The target is sarcosine oxidase from an Alphaproteobacteria bacterium.

Target sequence: MTSVTLNPADFTRRSPVYRELRDAGARFVESFGGAIAEDFMESAEAEAKSAAGLALADLSLLPHFGFKGRETVDWLCSQGVDVGDQDNVAYRQEDGVLAAKLAPREVLLIADIAGRSDLCARLADSASIEEEVEAFPVPRGDGYFWFLVLGESAPAMFAKICGVDLRPSSFGELEIAQTSVARMNVVIVRCDLGETPAYYVLGDVASASYLWACLLDAMEEFDGRLVGHGAIRHLAGV

Starting minibinder: GIKEFFRATEGDIEKQKKFFRKLARAGLALALKIGISSQRADELFDILDLWSDAIESGNQKDLEKQVDAFENFFKQ

Modelled complex:
């Protein structure tokens, strides 16, 4: 059962760190209109086990899309998206999508990593043609990388390169920090994966390769490992 | 011109909002096509927010200031 690894360079949609993934030995499969890193030549179970300590994954090809404007929250609510009043909180929908409220007039929709919903993609399409609403699409899907850092050592790793205390005692589930990591501006969302502490890190794709390298360097002392989408699905119970 | 429309519709908030939304979408579509950075995109959204606020408050002077800022944003 040998499969030929797809070449991500052959796809129009590519992770901003696809070269780094390839150099690290990723096995690519086709998904989300591009080539995602399914694994790093170990079983999903083995990689998931490594994630208990510290792991890094690239989720950049999963749907994520921003909205800004005076009527953004009202429009999203009219579409069935639950968005509360508090900024820097993510609001989990029934289908697993997160509505990350970054400011009074800005929401970032983040797809369910278990793949249970197409809501993020549907709303991105709807908003691009809605003329009567002051809610403007911000194309974060191609403009923002999306990395996942997970494991019991994740807060200690972040302490090396981030000024915000990201320990679970100080940074709650679905809380958001808009801060610097390795001197790059990012959005951090705490979104645990089962019992495993987990953090989304999103930011401008121009910084993706630099930040990826900094994360790899920072996690070396904790024996951090790269994991693929297979392990992520395993941890999510899919 | 853009300023002439907003001068001619001073006091008609609904007309000004309708035209503003069309211009905002056109500007954002152009910004996407030319590939502005996230930092430049944030600058554009700041202009749009202030413009929207000026329309809602009926502050014609601030409104025209933001029209100028919007036009200048695309001049580089």
């Amino acid at each position: 059962m040998t499969s030929v690894t797809l070449n991500p360079a052959d796809f129009t949609r590519r992770s901003p760190v696809y070269r780094e993934l390839r150099d690290a030995g990723a096995r690519f499969v086709e998904s989300f209109g591009g080539a995602i890193a399914e694994d790093f030549m170990e079983s999903a179970e083995a990689e998931a086990k490594s994630a208990a300590g510290l792991a890094l994954a690239d989720l950049s090809l999963l749907p994520h899309f921003g909205f800004k404007g005076r009527e953004t929250v009202d429009w999203l609510c009219s579409q069935g998206v639950d968005v509360g009043d508090q900024d820097n909180v993510a609001y989990r929908q029934e289908d697993g999508v997160l509505a990350a409220k970054l400011a009074p007039r800005e929401v970032l929709l983040i797809a369910d990593i278990a793949g249970r919903s197409d809501l993020c993609a549907r709303l991105a399409d709807s908003a691009s043609i809605e003329e009567e609403v002051e809610a403007f699409p911000v194309p974060r899907g191609d403009g923002y990388f999306w990395f996942l850092v997970l494991g019991e050592s994740a807060p200690a790793m972040f302490a090396k390169i981030c000024g915000v205390d990201l320990r679970p005692s100080s940074f709650g589930e679905l809380e958001i920090a808009q801060t610097s990591v390795a001197r790059m501006n990012v959005v951090i969302v705490r979104c645990d994966l089962g019992e495993t502490p987990a953090y989304y890190v999103l930011g401008d794709v121009a910084s993706a390769s630099y930040l990826w390298a900094c994360l790899l360097d920072a996690m070396e002392e904790f024996d951090g490992r790269l994991v693929g989408h297979g392990a992520i699905r395993h941890l999510a119970g899919v | 011109g853009i300023k002439e429309f907003f001068r001619a519709t001073e006091g008609d908030i609904e007309k000004q909002k309708k035209f503003f939304r069309k211009l905002a979408r056109a500007g954002l579509a152009l910004a996407l096509k030319i590939g502005i950075s996230s930092q430049r995109a944030d600058e554009l959204f700041d202009i749009l927010d202030l413009w929207s606020d000026a329309i809602e408050s009926g502050n014609q002077k601030d409104l025209e200031k933001q029209v100028d800022a919007f036009e200048n944003f695309f001049k580089q």

All structures and outcomes here are computed predictions, not measurements.

## Variant 1: R21H, F45D, E56Q

In the starting design, the first parent, binder R21 lies along target loop residues E131 to E134, forming a salt bridge with E132. Binder F45 rests on target K68 and V138, and binder E56 on target R70. With R21H, F45D and E56Q together, predicted binding is reduced.

H21 still hydrogen-bonds to the loop but loses the salt bridge. D45 pairs with target K68 but leaves V138, while Q56 stays against target R70. Either loss could be responsible.

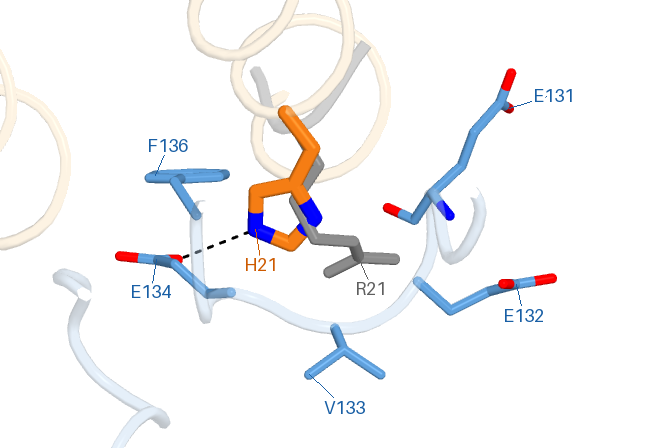
R21H beside target E131 to E134 and F136, with the old side chain gray, the new one orange and target residues blue. Here and below, any dashes link polar atoms that lie close in one sampled model; the text goes by what most predictions agree on, which may be fewer bonds.

## Variant 2: R25E, D53N, E56M

Binder R25 hydrogen-bonds to the target backbone at E130, E131 and V133 and leans on target F136. Binder D53 forms salt bridges with target R70 and R105, and binder E56 touches that same R70. These changes greatly reduce predicted binding.

E25 cannot donate the backbone hydrogen bonds and puts negative charge beside an acidic loop. N53 trades its salt bridges for hydrogen bonds, while M56 still meets target R70. The changes at 25 and 53 are the likelier causes.

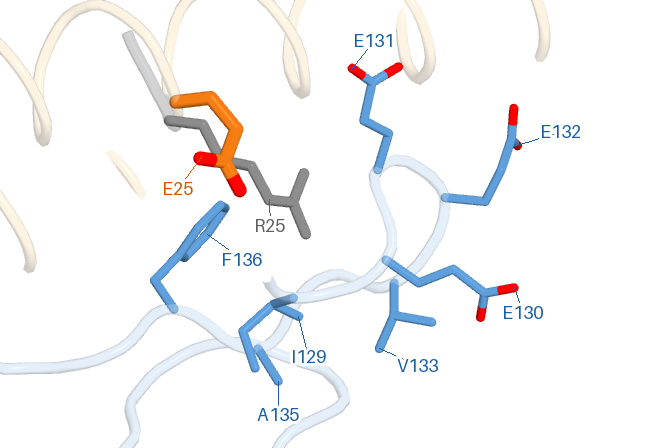
R25E beside target I129 to V133, A135 and F136.

## Variant 3: E56D

This change shortens the binder side chain lying against target R70 while keeping its charge. Predicted binding is reduced.

D56 gains a salt bridge with that arginine, but binder S52 loses its hydrogen bonds to it, and binder R21 loses its bond to the target E131 backbone. The shorter acid may win its ion pair at the expense of the surrounding network.

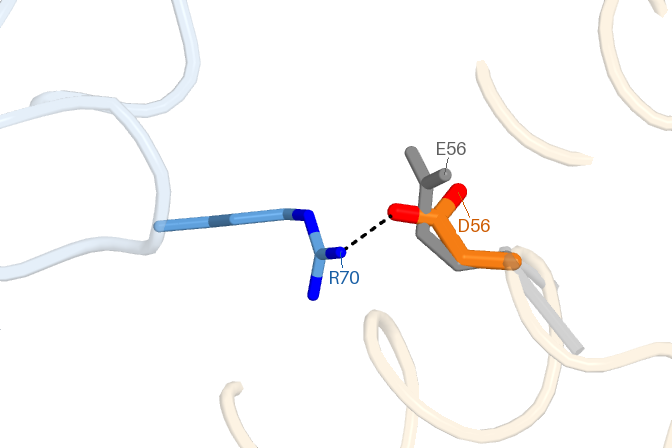
E56D beside target R70.

## Variant 4: K65E

Binder K65, in helix 4, has no lasting contact with the target. Reversing its charge leaves predicted binding unchanged. E65 makes no lasting contact either, which probably explains the tolerance, and the parent stays the same.

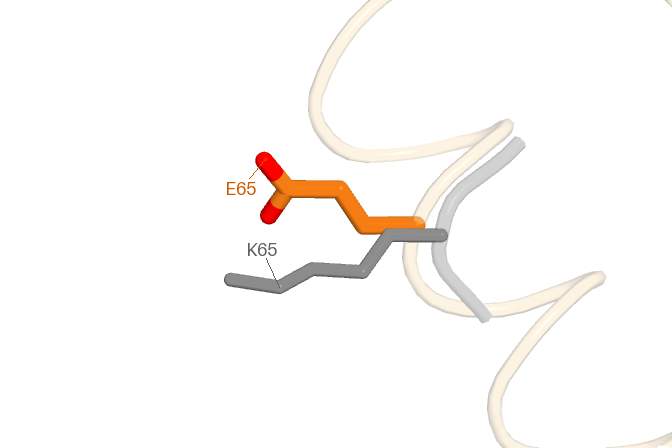
K65E, with no target residue near enough to draw.

## Variant 5: K15A, D49H, K65A

Binder D49 forms a salt bridge with target R105, while binder K15 and K65 lie off the interface. Predicted binding is unchanged by the three replacements, which are not kept.

H49 rests against target R105 without the salt bridge, and binder D42 gains one with target K68. The new pair may offset the lost one.

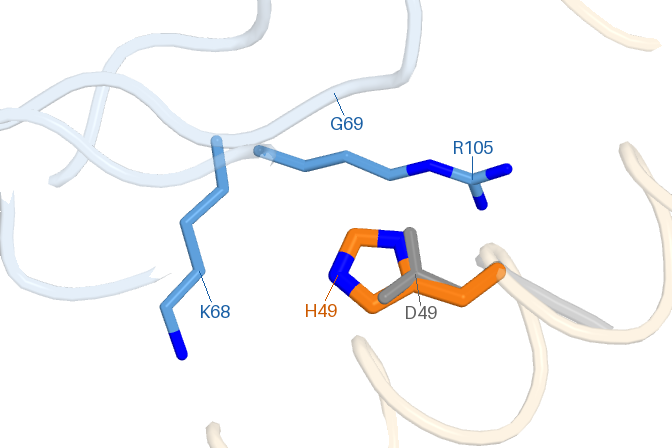
D49H near target K68, G69 and R105.

## Variant 6: A41I

Binder A41, in helix 3, makes no persistent target contact. Isoleucine here improves predicted binding, and this variant becomes the parent.

I41 just reaches target V138, and binder D42 gains a salt bridge with target K68. The larger hydrophobic side chain may help seat the helix. That bridge also appears in variants 3 and 5, so it is probably not the whole explanation.

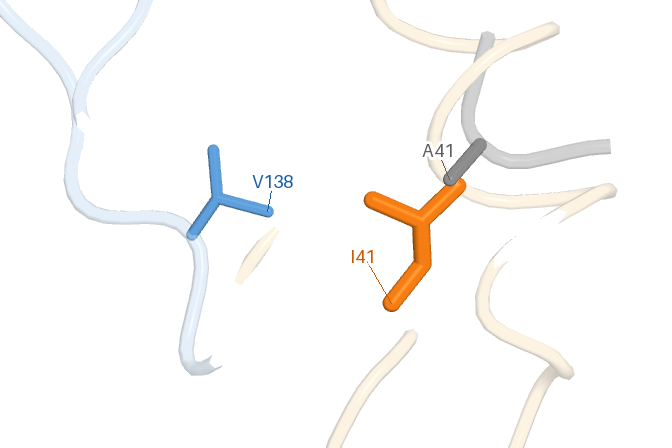
A41I beside target V138.

## Variant 7: D62A

Binder D62 sits in helix 4, off the interface. With alanine there, predicted binding is unchanged and the parent is retained. A62 does not engage the target either, so the charge appears dispensable.

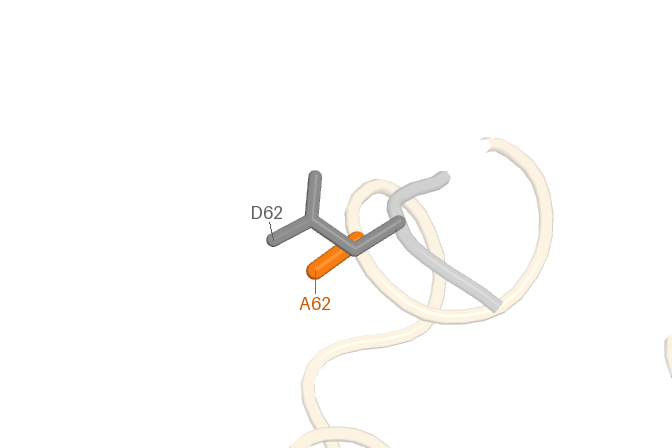
D62A, with no target residue close enough to show.

## Variant 8: D53E

This change lengthens the binder acid that bridges target R70 and R105. The result is reduced predicted binding.

E53 keeps both salt bridges, but neighbouring binder D49 loses its own with target R105. The extra methylene may shift the arginine so that the two acids no longer share it.

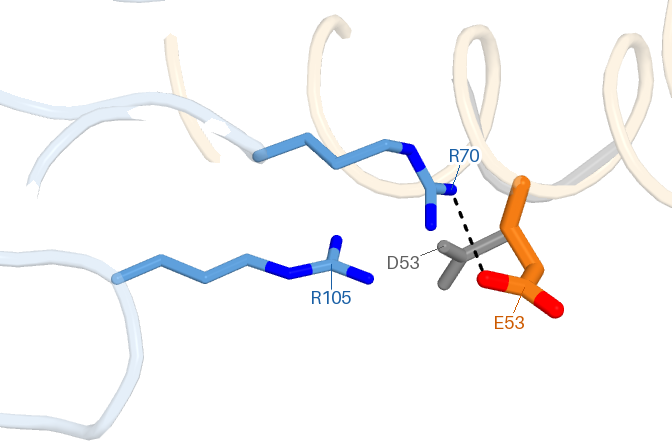
D53E with target R70 and R105.

## Variant 9: K65E, F74L, K75A

Binder K65, F74 and K75 all belong to helix 4, and none holds a target contact. Predicted binding is improved, and all three changes join A41I in the parent.

The new residues also stay off the target, and binder F20 loses a contact with target F136, so the contacts do not explain the gain. K65E alone is neutral in an earlier parent, which hints at the other two changes or the combination.

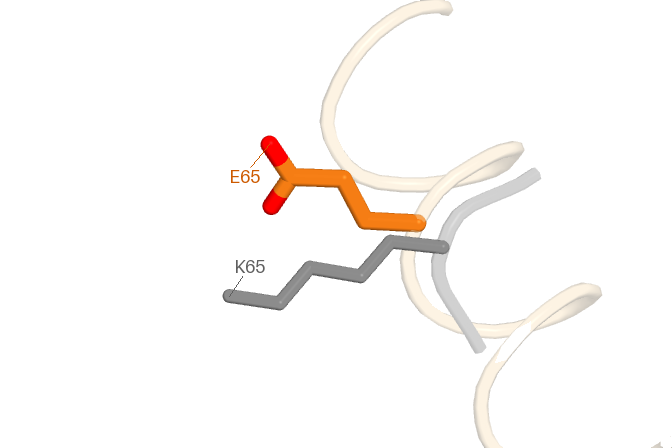
K65E, with no target residue within drawing range.

## Variant 10: D49N, S57A, F73L

Of binder D49, S57 and F73, only D49 engages the target, through its salt bridge with R105. Together the changes reduce predicted binding.

N49 only grazes target G69 and R105, and the other two remain off the interface. The weaker contact may matter, but variant 5 tolerates losing this bridge, so effects of S57A or F73L on the binder's fold are also possible.

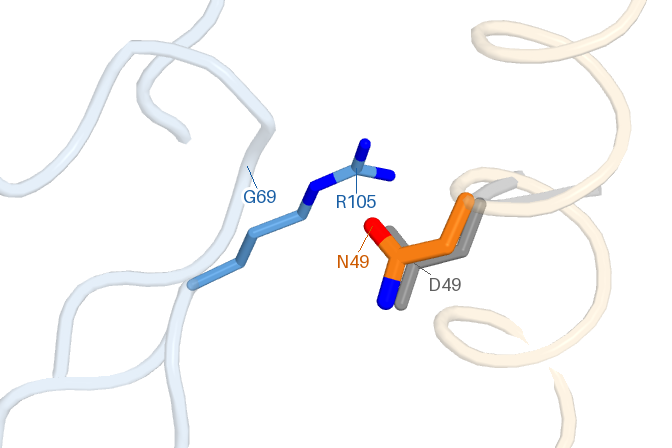
D49N near target G69 and R105.

## Variant 11: S37E

Binder S37, in the loop before helix 3, lightly touches target D204. Predicted binding is reduced with glutamate in its place.

E37 has no stable target contact. Repulsion from target D204 is a plausible cause, as is the loss of a serine that may cap the helix.

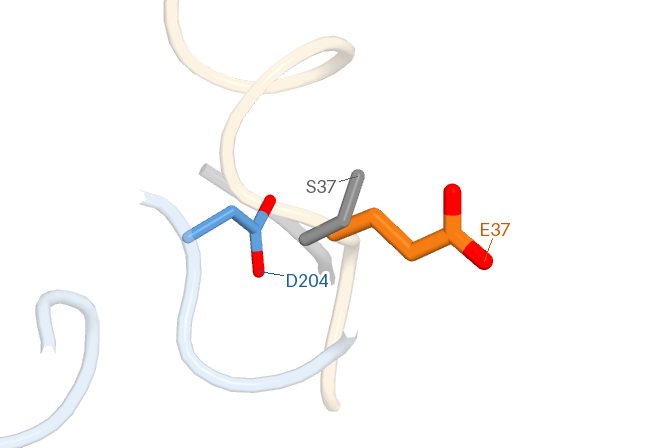
S37E near target D204.

## Variant 12: L32N, Q39H, D53A

Binder L32 rests on target P139, binder Q39 brushes target D204, and binder D53 pairs with target R70 and R105. This variant shows a large reduction in predicted binding.

A53 loses both salt bridges, and binder D42 loses its bridge to target K68. N32 still meets the proline, though with a polar group, and H39 loses contact. Removing the acid at 53 is the likeliest cause, but it is not tested alone.

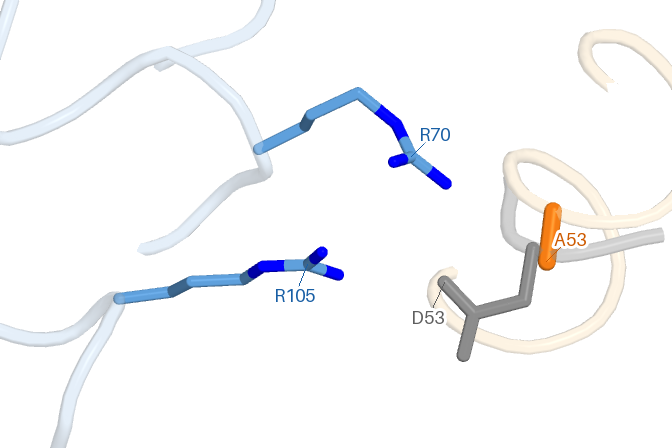
D53A with target R70 and R105.

## Variant 13: D42W

In the parent, binder D42 forms salt bridges with target K68 and R140, close to the like-charged target E106. Tryptophan reduces predicted binding.

W42 lies against all three but cannot form ion pairs, and binder R21 loses its bridge to target E132. Bulk seems a poor substitute for charge at this patch.

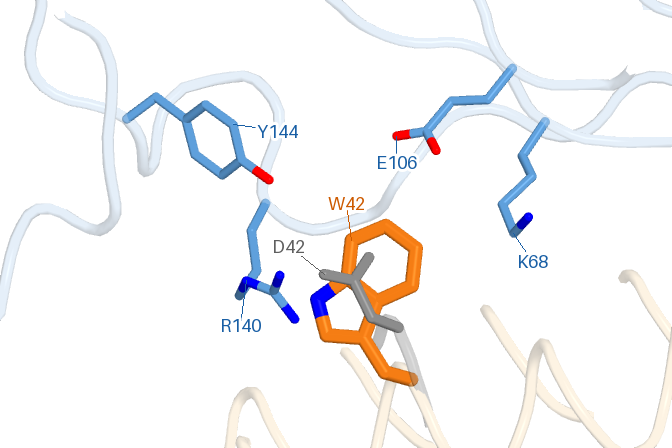
D42W among target K68, E106, R140 and Y144.

## Variant 14: E56Y

Here an aromatic ring replaces the binder glutamate resting on target R70. Predicted binding is unchanged, and the parent keeps E56.

Y56 preserves the contact. Alongside E56D, this suggests that reach matters more than negative charge at this position.

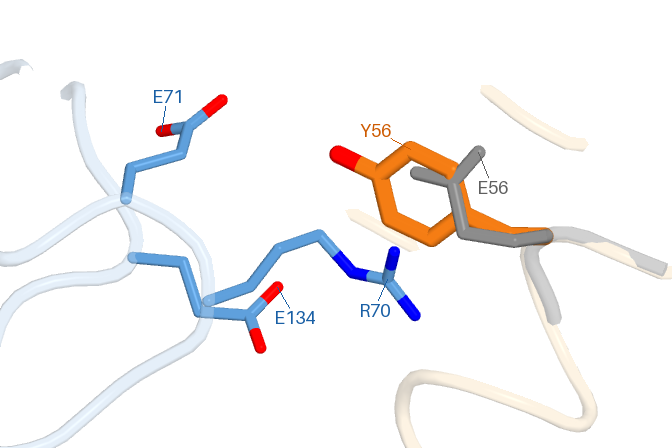
E56Y near target R70, E71 and E134.

## Variant 15: R25Q, L28I, E56A

Binder R25 now hydrogen-bonds to the target backbone at E130, V133 and A135. Binder L28 skims target F136 and P137, and binder E56 meets target R70. With all three replaced, predicted binding is sharply reduced.

Of those backbone bonds, Q25 keeps only the one to target E130. I28 settles on target F136, A56 scarcely reaches target R70, and binder D42 loses its bridge to target K68. Both variants lacking R25 fare very poorly, which points to the arginine, although both also change position 56.

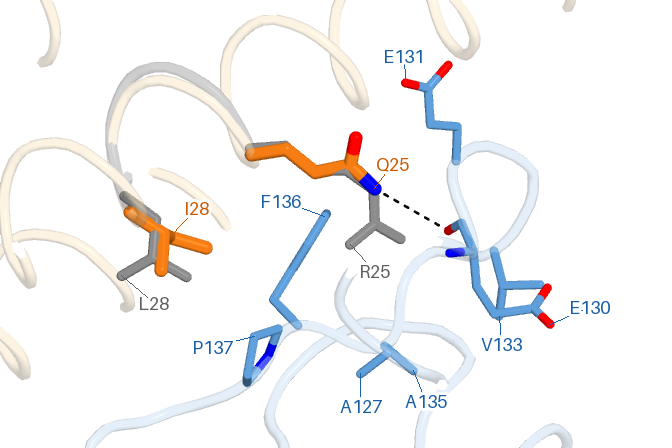
R25Q and L28I near target E130, E131, V133 and A135 to P137.

## Variant 16: R21W

Binder R21 runs along the target's acidic loop, bonding to the E131 backbone and pairing with E132. Replacing it with tryptophan reduces predicted binding.

W21 still lies on the loop and hydrogen-bonds to target E134, but loses both of those polar links. As with H21 in variant 1, a ring seems to suit this surface less than a flexible, positive side chain.

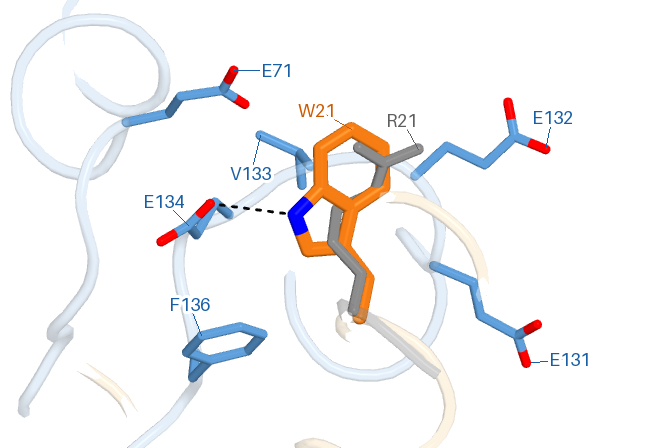
R21W near target E71, E131 to E134 and F136.

## What the target favors

The best design overall is variant 9, which carries A41I, K65E, F74L and K75A. Its predicted binding is improved over the start, and its interface is modelled with confidence.

Final sequence: GIKEFFRATEGDIEKQKKFFRKLARAGLALALKIGISSQRIDELFDILDLWSDAIESGNQKDLEEQVDAFENFLAQ

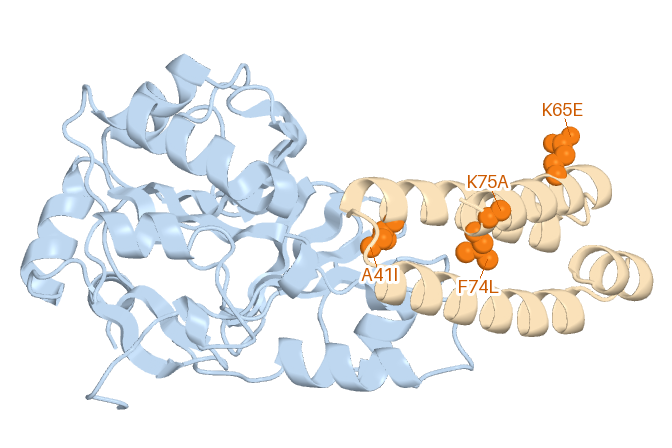
The final complex, with the target pale blue, the binder pale orange and side chains that differ from the start as orange spheres.

On binder helix 2, the predictions favor arginines at 21 and 25, which complement the target's acidic E130 to A135 loop and donate hydrogen bonds to its backbone. Nonpolar binder A24 and L32 cover target F136 and P139.

On helix 3, they favor hydrophobic I41 and F45 near target V138, with acids facing the target's basic residues: binder D42 for K68 and R140, and binder D53 for R70 and R105. Binder S52 adds hydrogen bonds to target R70 and E134. Position 49 appears less strict, and position 56 accepts glutamate or tyrosine. Helix 4 changes can help without touching the target.

The predictions disfavor tryptophan at binder 21 or 42, glutamate at 37, and even charge-preserving changes of length in D53E and E56D. The largest losses accompany removal of the charge at 25 or 53, though that evidence, like the case for F45, comes from combined changes.